# An antibody Fv against NAD(P)H-quinone oxidoreductase subunit I

The starting design is an antibody Fv whose two chains sit across helices and loops of a bacterial protein annotated as NAD(P)H-quinone oxidoreductase subunit I, chloroplastic.

Target: MPKVSFREDRCKGCGLCITVCPKKIINFVDKLNAKGYHSANVPVNKMEECVGCAACGRICPDCVITVEKE

Starting design: VH: QVQLVQSGAEVKKPGASVKVSCKASGYTSTYYLNNWVRQAPGQGLEWMGDIFGYDGFTQYDKKFQGRVTMTRDTSISTAYMELSRLRSDDTAVYYCARLYFEGEPYPGMQVWGQGTTVTVSS VL: DIQMTQSPSFLSASVGDRVTITCRASQGIYVVLAWYQQKPEKAPKRLIYAADRLQSGVPSRFSGSGSGTEFTLTISSLQPEDFATYYCQQEYSYPDTFGQGTKLEIK

Computed backbone of the complex, before any changes:
Amino acid sequence: MPKVSFREDRCKGCGLCITVCPKKIINFVDKLNAKGYHSANVPVNKMEECVGCAACGRICPDCVITVEKE
Amino acid sequence: QVQLVQSGAEVKKPGASVKVSCKASGYTSTYYLNNWVRQAPGQGLEWMGDIFGYDGFTQYDKKFQGRVTMTRDTSISTAYMELSRLRSDDTAVYYCARLYFEGEPYPGMQVWGQGTTVTVSS
Amino acid sequence: DIQMTQSPSFLSASVGDRVTITCRASQGIYVVLAWYQQKPEKAPKRLIYAADRLQSGVPSRFSGSGSGTEFTLTISSLQPEDFATYYCQQEYSYPDTFGQGTKLEIK
């Protein structure tokens, strides 16, 4: 099963991962991280919709996203 | 440098279909979102939909759902947009635009085609 | 759908002026907004992405700001080649809607 993980404390909130997600399952969290940004994440109830394409990880300029296929 | 070259202008009658091509030249990757955007004469930009280059997954604006089909052929680096049951208000310039998220060009680069004029008239 | 409203629709300014164009979203879009420049009979060109990040090759006199629902594009010292129509676009939620455009004329 695909799984997507975010290093939320390193995210600078650019939203490029949201733009490229074909399923539009990535969103910002309401709480600010330690750097003062709304980090991105996949809500728990949307993770099963992930297709494992890794577009989000490939585009992330801060390299905070890991996509696991198994 | 990467360029997107679109097919030439088309003149169509109402009820016909049009298929516009968008070929990438230079170094290219399948890791992109290819957007289709149109602009009627004297009007603003209108997003129609996009296609993911790697697996061909598409999203369309509901305004075009049922009339638009976006495809691509990765072997020739070409994306296609087909619009059916044309009406006179489909007269516009149709653009392809790609956002690359891996490979060349570097991630985050956006490239636009030159536009394809489609005229729908009796 | 998220509506994007630009103001002003038309703007006239002199070379060297500081110019500001505003874009308002009908819902919060965080910073998932791009700015485009389009010259007559040309394809649009992206100037700004992620609200405030300058596209490579775009002159530094262009800048963007804002988050949530209100965004601005600023040209710090207007040049003759900046005569164009400017669009904002949100990419937060499908469909990826554009603003209606702002036509900038140079006096």

H: and L: mark the binder's heavy and light chains, each numbered sequentially, and target residues have no prefix. In CDR-H3, H:F101 lies against V20, A55, R58 and I59, and H:E102 forms a salt bridge with R58. CDR-H2 reaches P22, K23 and C53, while the light chain covers a surface that includes C14, I18, K24 and F28. All structures and binding outcomes here come from computation, not experiment.

## The heavy-chain loops and their light-chain neighbours

What comes of F to T at position H:57, F to L at H:101 and E to G at H:102?

The predicted effect is positive, and this mutant becomes the running best. H:T57 hydrogen-bonds to K23, where the ring lay against P22 and K23. H:L101 keeps V20 and A55 and trades R58 and I59 for P22, a nonpolar patch that plausibly suits leucine. H:G102 gives up the R58 salt bridge. No single change can take the credit.

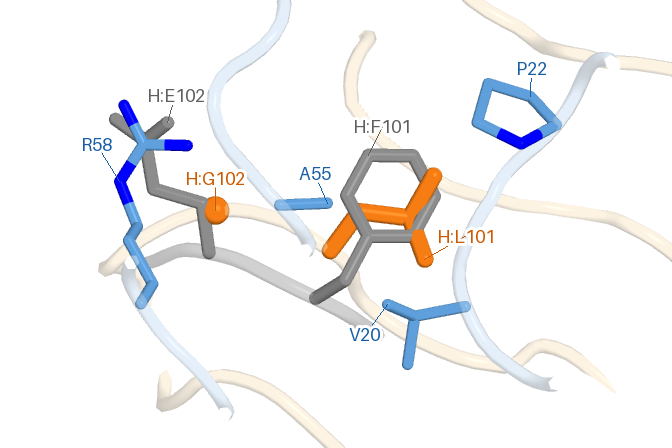
F to L at H:101 and E to G at H:102 near V20, P22, A55 and R58, with old side chains gray, new ones orange and target residues blue. The close-ups each come from a single predicted structure, whose polar contacts are dashed; the text goes by what most predictions agree on, which may be fewer bonds.

How do Y to S at position H:31, L to E at H:99 and Y to D at L:92 fare?

They are predicted to impair binding greatly, and no reliable pose emerges. In the running best, H:Y31 touches C53, H:L99 meets T19 and V20, and L:Y92 rests on I18 while hydrogen-bonding to N27. Acids may be costly beside these largely nonpolar residues.

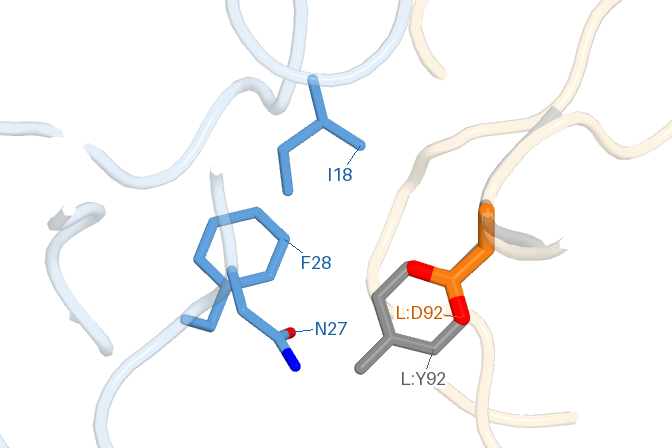
Y to D at L:92, overlaid on the earlier pose near I18, N27 and F28.

What about F to Y at position H:52, R to M at L:53 and E to Q at L:91?

The predicted effect is strongly negative, with the binder's placement uncertain. The original residues meet P22 and V51 (H:F52), C14 (L:R53), and T19 and K24 (L:E91). These contacts do not explain why fairly mild changes cost so much.

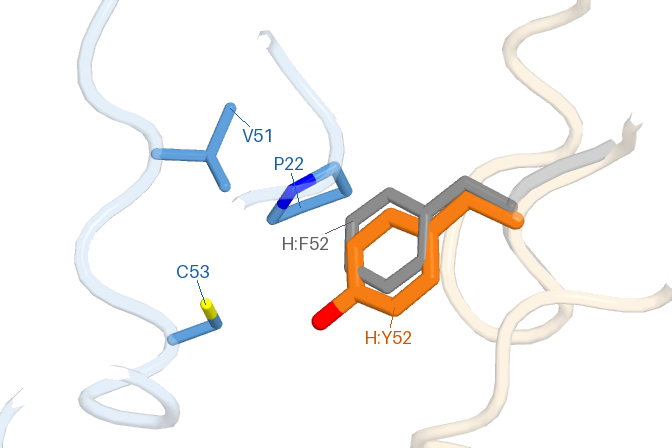
F to Y at H:52, overlaid on the earlier pose near P22, V51 and C53.

What follows from T to D at position H:57 and A to F at L:50?

This pair is predicted to impair binding severely and yields no trustworthy pose. H:T57 supplies a hydrogen bond to K23, while L:A50 only grazes C14 and L16. A ring may not fit there in CDR-L2, though the aspartate could also contribute.

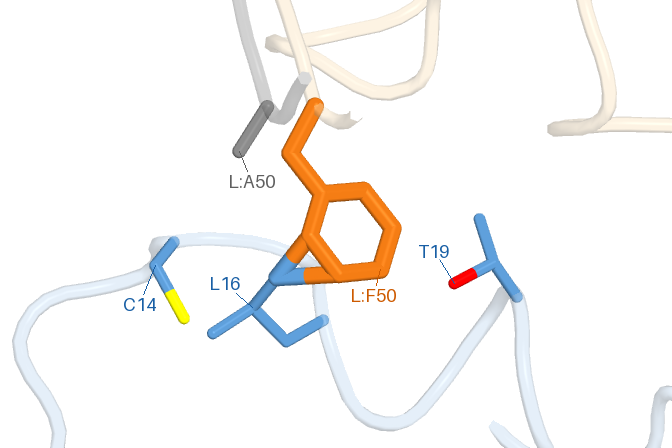
A to F at L:50 near C14, L16 and T19.

How does a mutant with L to F at position H:33, G to Q at H:108 and S to K at L:93 compare?

Its predicted effect is negative. H:33 moves from P22 to V20, H:Q108 firms up a faint contact with I59, and L:93 loses its slight touch on K24. Repulsion between the new lysine and K24 is possible, but the contacts leave the cause open.

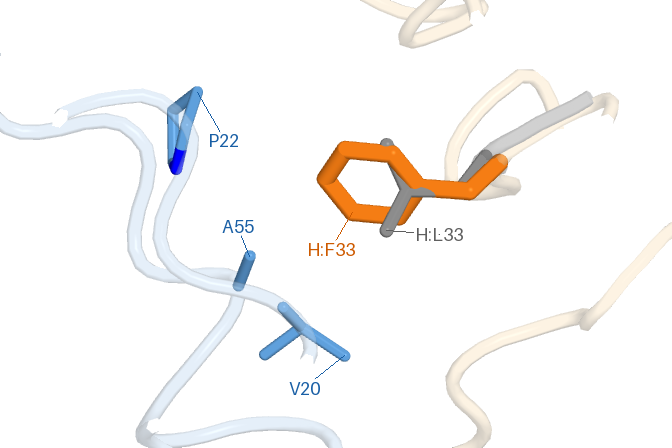
L to F at H:33 near V20, P22 and A55.

## Around V20, P22 and K24

What happens with F to L at position H:52, Y to W at L:92 and D to Y at L:96?

The predicted effect is strongly negative, and the pose is unresolved. Tyrosine cannot replace the salt bridge from L:D96 to K24. The other changes alter the rings that meet P22 and V51 on the heavy side, and I18 and N27 on the light side.

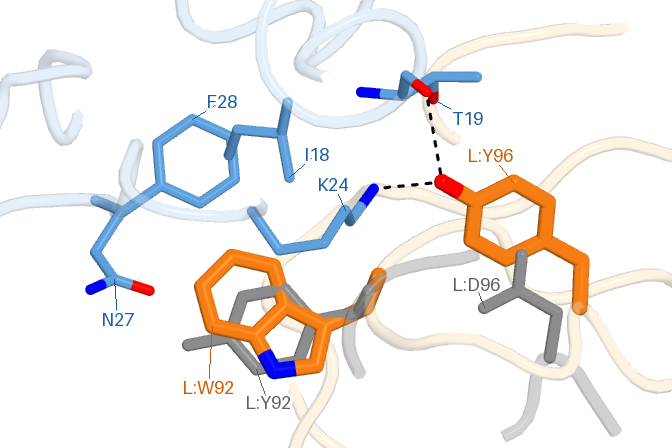
Y to W at L:92 and D to Y at L:96 near I18, K24, N27 and F28.

And L to V at position H:33, L to N at H:99 and Y to E at L:94?

These are predicted to impair binding sharply, leaving no dependable pose. H:L33 covers P22, H:L99 covers T19 and V20, and L:Y94 lies along K24. Shorter or more polar side chains probably sacrifice that packing, even with an acid available to K24.

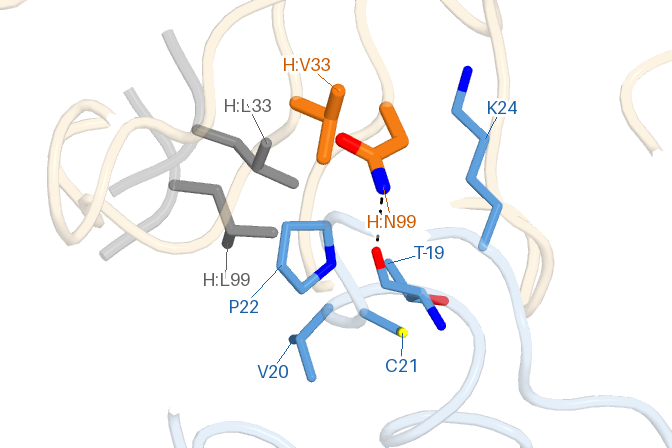
L to V at H:33 and L to N at H:99 near T19, V20, P22 and K24.

What do F to L at position H:52, L to I at H:101 and Y to L at L:94 do?

They are predicted to impair binding. H:52 trades V51 for C53, H:101 trades P22 for I59, and L:94 stays on K24, while H:Q59 gains P22. Since all the new side chains are nonpolar, shape may matter as well as hydrophobicity.

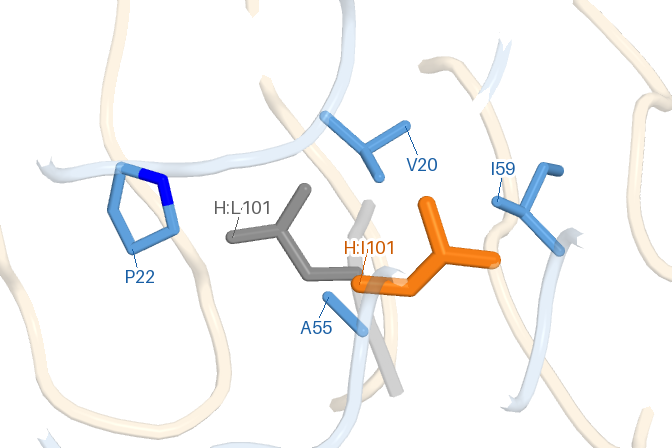
L to I at H:101 near V20, P22, A55 and I59.

Where do L to D at position H:101, Y to I at L:30 and Y to R at L:94 lead?

The predicted effect is strongly negative, without a credible pose. Aspartate puts a charge where leucine meets V20, P22 and A55, and arginine may repel K24. The ring of L:Y30, which lies against F28 and H38, also goes.

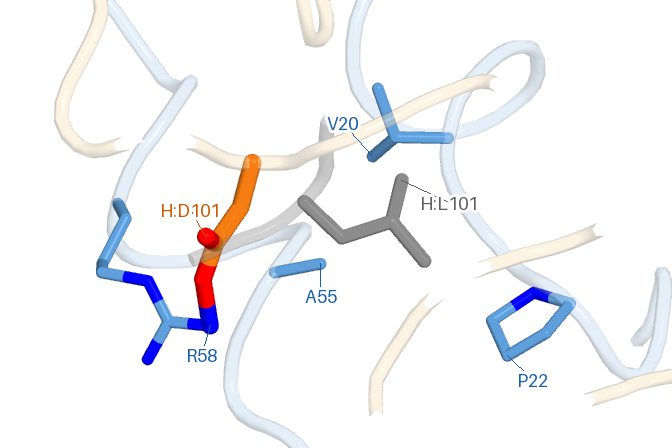
L to D at H:101 near V20, P22, A55 and R58.

## The F28 and R58 flanks

What results from L to Y at position H:99, V to N at L:32 and R to F at L:53?

The mutant is predicted to impair binding greatly and cannot be placed reliably. Tyrosine may crowd T19 and V20, and asparagine makes the nonpolar contact with F28 polar. The arginine lying against C14 is replaced too.

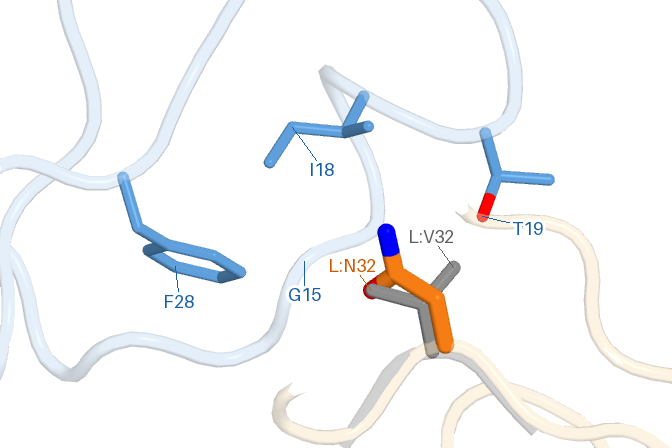
V to N at L:32 near G15, I18, T19 and F28.

How about P to Y at position H:107 with Y to N at L:30?

The predicted effect is strongly negative, and no clear pose forms. H:P107 rests against R58 and may stiffen CDR-H3, while asparagine offers F28 and H38 much less surface than tyrosine does.

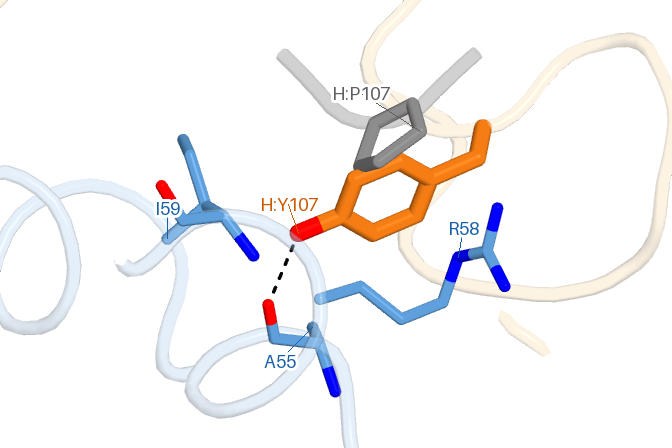
P to Y at H:107 near A55, R58 and I59.

What is the effect of F to A at position H:52, Y to I at L:30 and S to E at L:93?

Together they are predicted to impair binding severely, with the pose in doubt. The rings facing P22 and V51, and F28 and H38, both disappear. An acid at L:93, where serine only brushes K24, apparently cannot compensate.

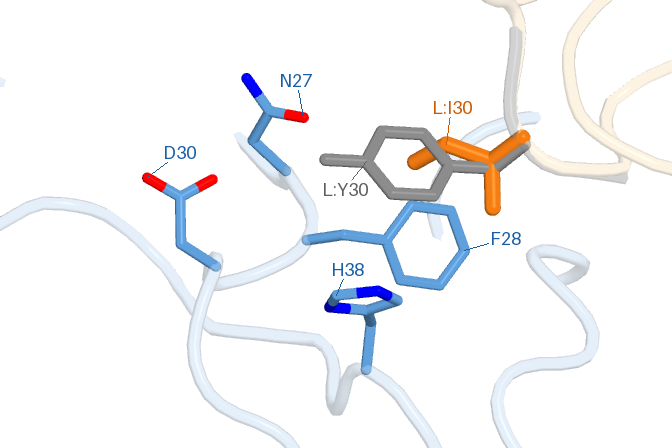
Y to I at L:30, overlaid on the earlier pose near N27, F28, D30 and H38.

## K23, K24, R58 and the adjoining helices

What do T to E at position H:57 and G to E at H:102 bring?

They are predicted to improve binding, and both enter the running best. H:E57 replaces the hydrogen bond to K23 with a salt bridge, and H:E102 restores the starting bridge to R58. Charge pairing is a likely reason, although the light chain also adjusts: L:V32 moves from F28 to I18, and L:R53 from C14 to L16.

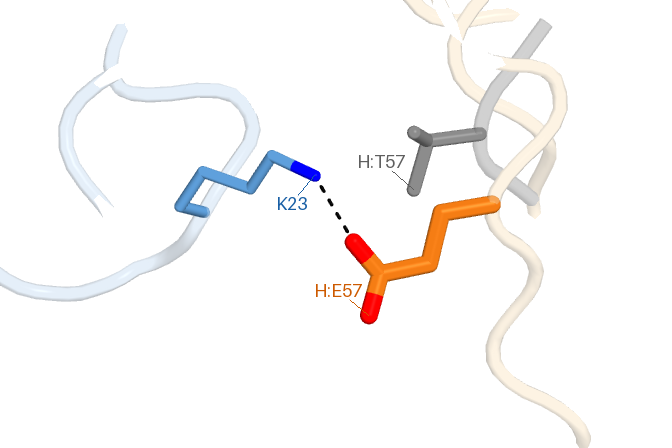
T to E at H:57 near K23.

How do P to D at position H:107, Y to R at L:94 and D to S at L:96 compare?

Their predicted effect is strongly negative. K24 loses its salt bridge with L:D96 and instead has the positive L:R94 beside it, probably a poor exchange. H:D107 does not keep proline's contact with R58, and the bridge from H:E102 is lost as well.

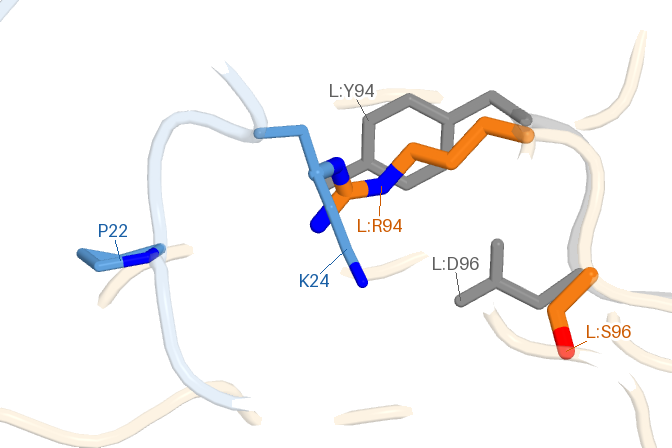
Y to R at L:94 and D to S at L:96 near P22 and K24.

What comes of Y to F at position H:31, D to T at H:55 and D to S at L:96?

This mutant is predicted to impair binding greatly. The salt bridges from H:D55 to K23 and L:D96 to K24 vanish, and the pose shifts. H:31 moves from C53 to R58, and H:L33 and H:F52 leave P22, suggesting that the aspartates help hold the binder in register.

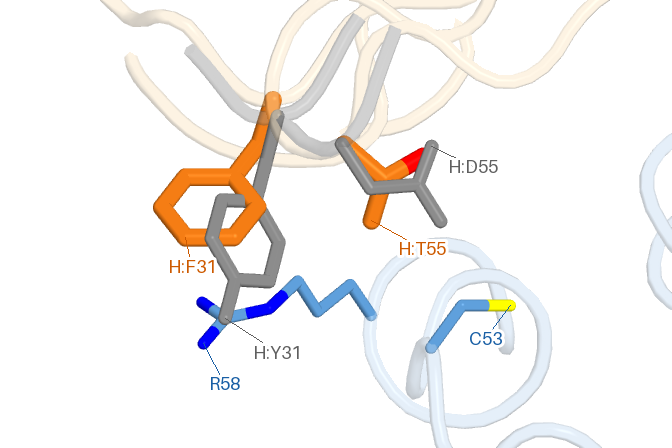
Y to F at H:31 and D to T at H:55 near C53 and R58.

What happens with E to A at position H:57, Y to F at H:106 and G to Y at H:108?

The predicted effect is positive, making this the running best. H:Y108 lies against T19 and V20, where glycine offered almost nothing, and H:F106 settles against R58, which tyrosine only skimmed. H:Y54 also gains V51, and L:V31 gains G15. The added packing seems to outweigh the loss of the salt bridges from H:57 and H:102.

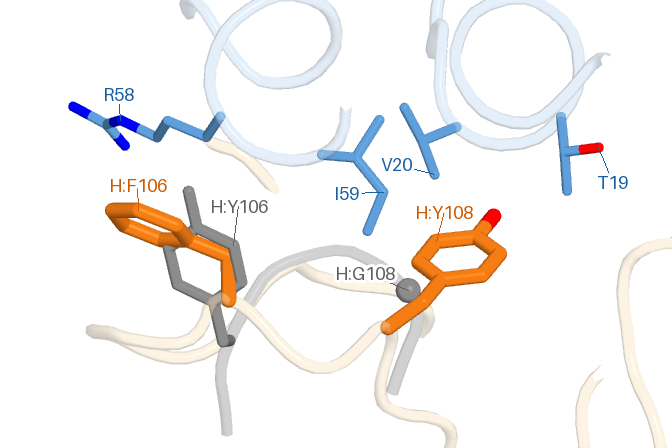
G to Y at H:108 and Y to F at H:106 near T19, V20, R58 and I59.

What about D to T at position H:55 with Y to L at H:108?

The pair is predicted to impair binding sharply, with no reliable placement. Threonine cannot form the salt bridge with K23, and leucine may cover T19 and V20 less well than the ring. Either could be responsible.

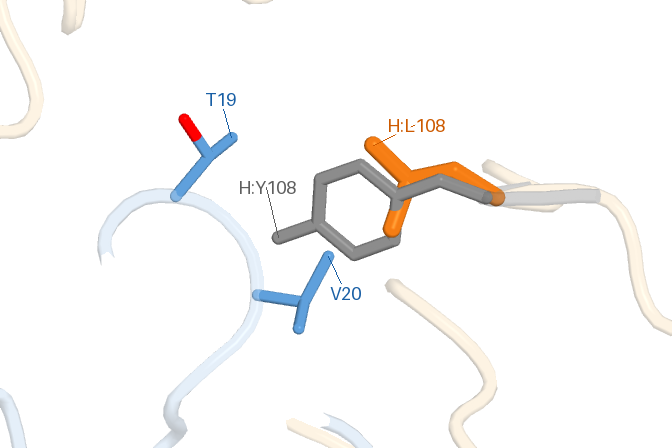
Y to L at H:108, overlaid on the earlier pose near T19 and V20.

## The whole interface

The best design overall differs from the start by F to A at position H:57, F to L at H:101, Y to F at H:106 and G to Y at H:108. Their combined predicted effect is strongly positive, and confidence in the modelled interface is moderate.

Best design: VH: QVQLVQSGAEVKKPGASVKVSCKASGYTSTYYLNNWVRQAPGQGLEWMGDIFGYDGATQYDKKFQGRVTMTRDTSISTAYMELSRLRSDDTAVYYCARLYLEGEPFPYMQVWGQGTTVTVSS VL: DIQMTQSPSFLSASVGDRVTITCRASQGIYVVLAWYQQKPEKAPKRLIYAADRLQSGVPSRFSGSGSGTEFTLTISSLQPEDFATYYCQQEYSYPDTFGQGTKLEIK

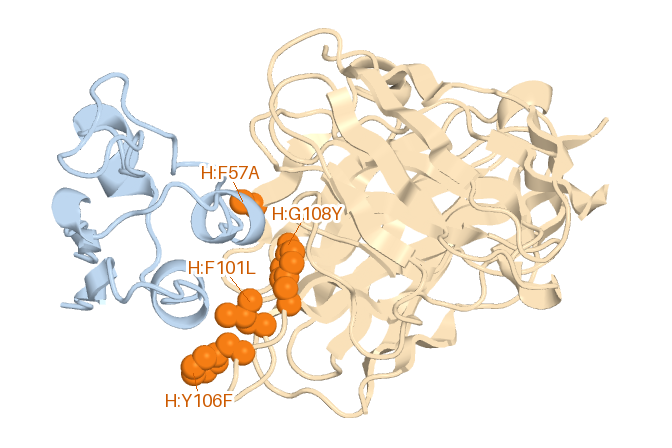
The final complex, with the target pale blue, the binder pale orange and side chains that differ from the start as orange spheres.

The predictions favor nonpolar and aromatic packing: H:F52 on P22 and V51, H:L101 on A55 and R58, H:F106 on R58, and H:Y108 on T19 and V20. On the light chain they favor tyrosines, with L:Y30 on F28, L:Y92 at I18 and N27, and L:Y94 along K24. They also favor acids facing the lysines, H:D55 for K23 and L:D96 for K24, whereas the salt bridges from H:57 and H:102 appear dispensable.

They disfavor mutants that remove those aspartates, put acids at H:99 or H:101, bring positive charge near K24, or strip the rings from H:52 and L:30. Because every mutant combines changes, each of these preferences remains an inference.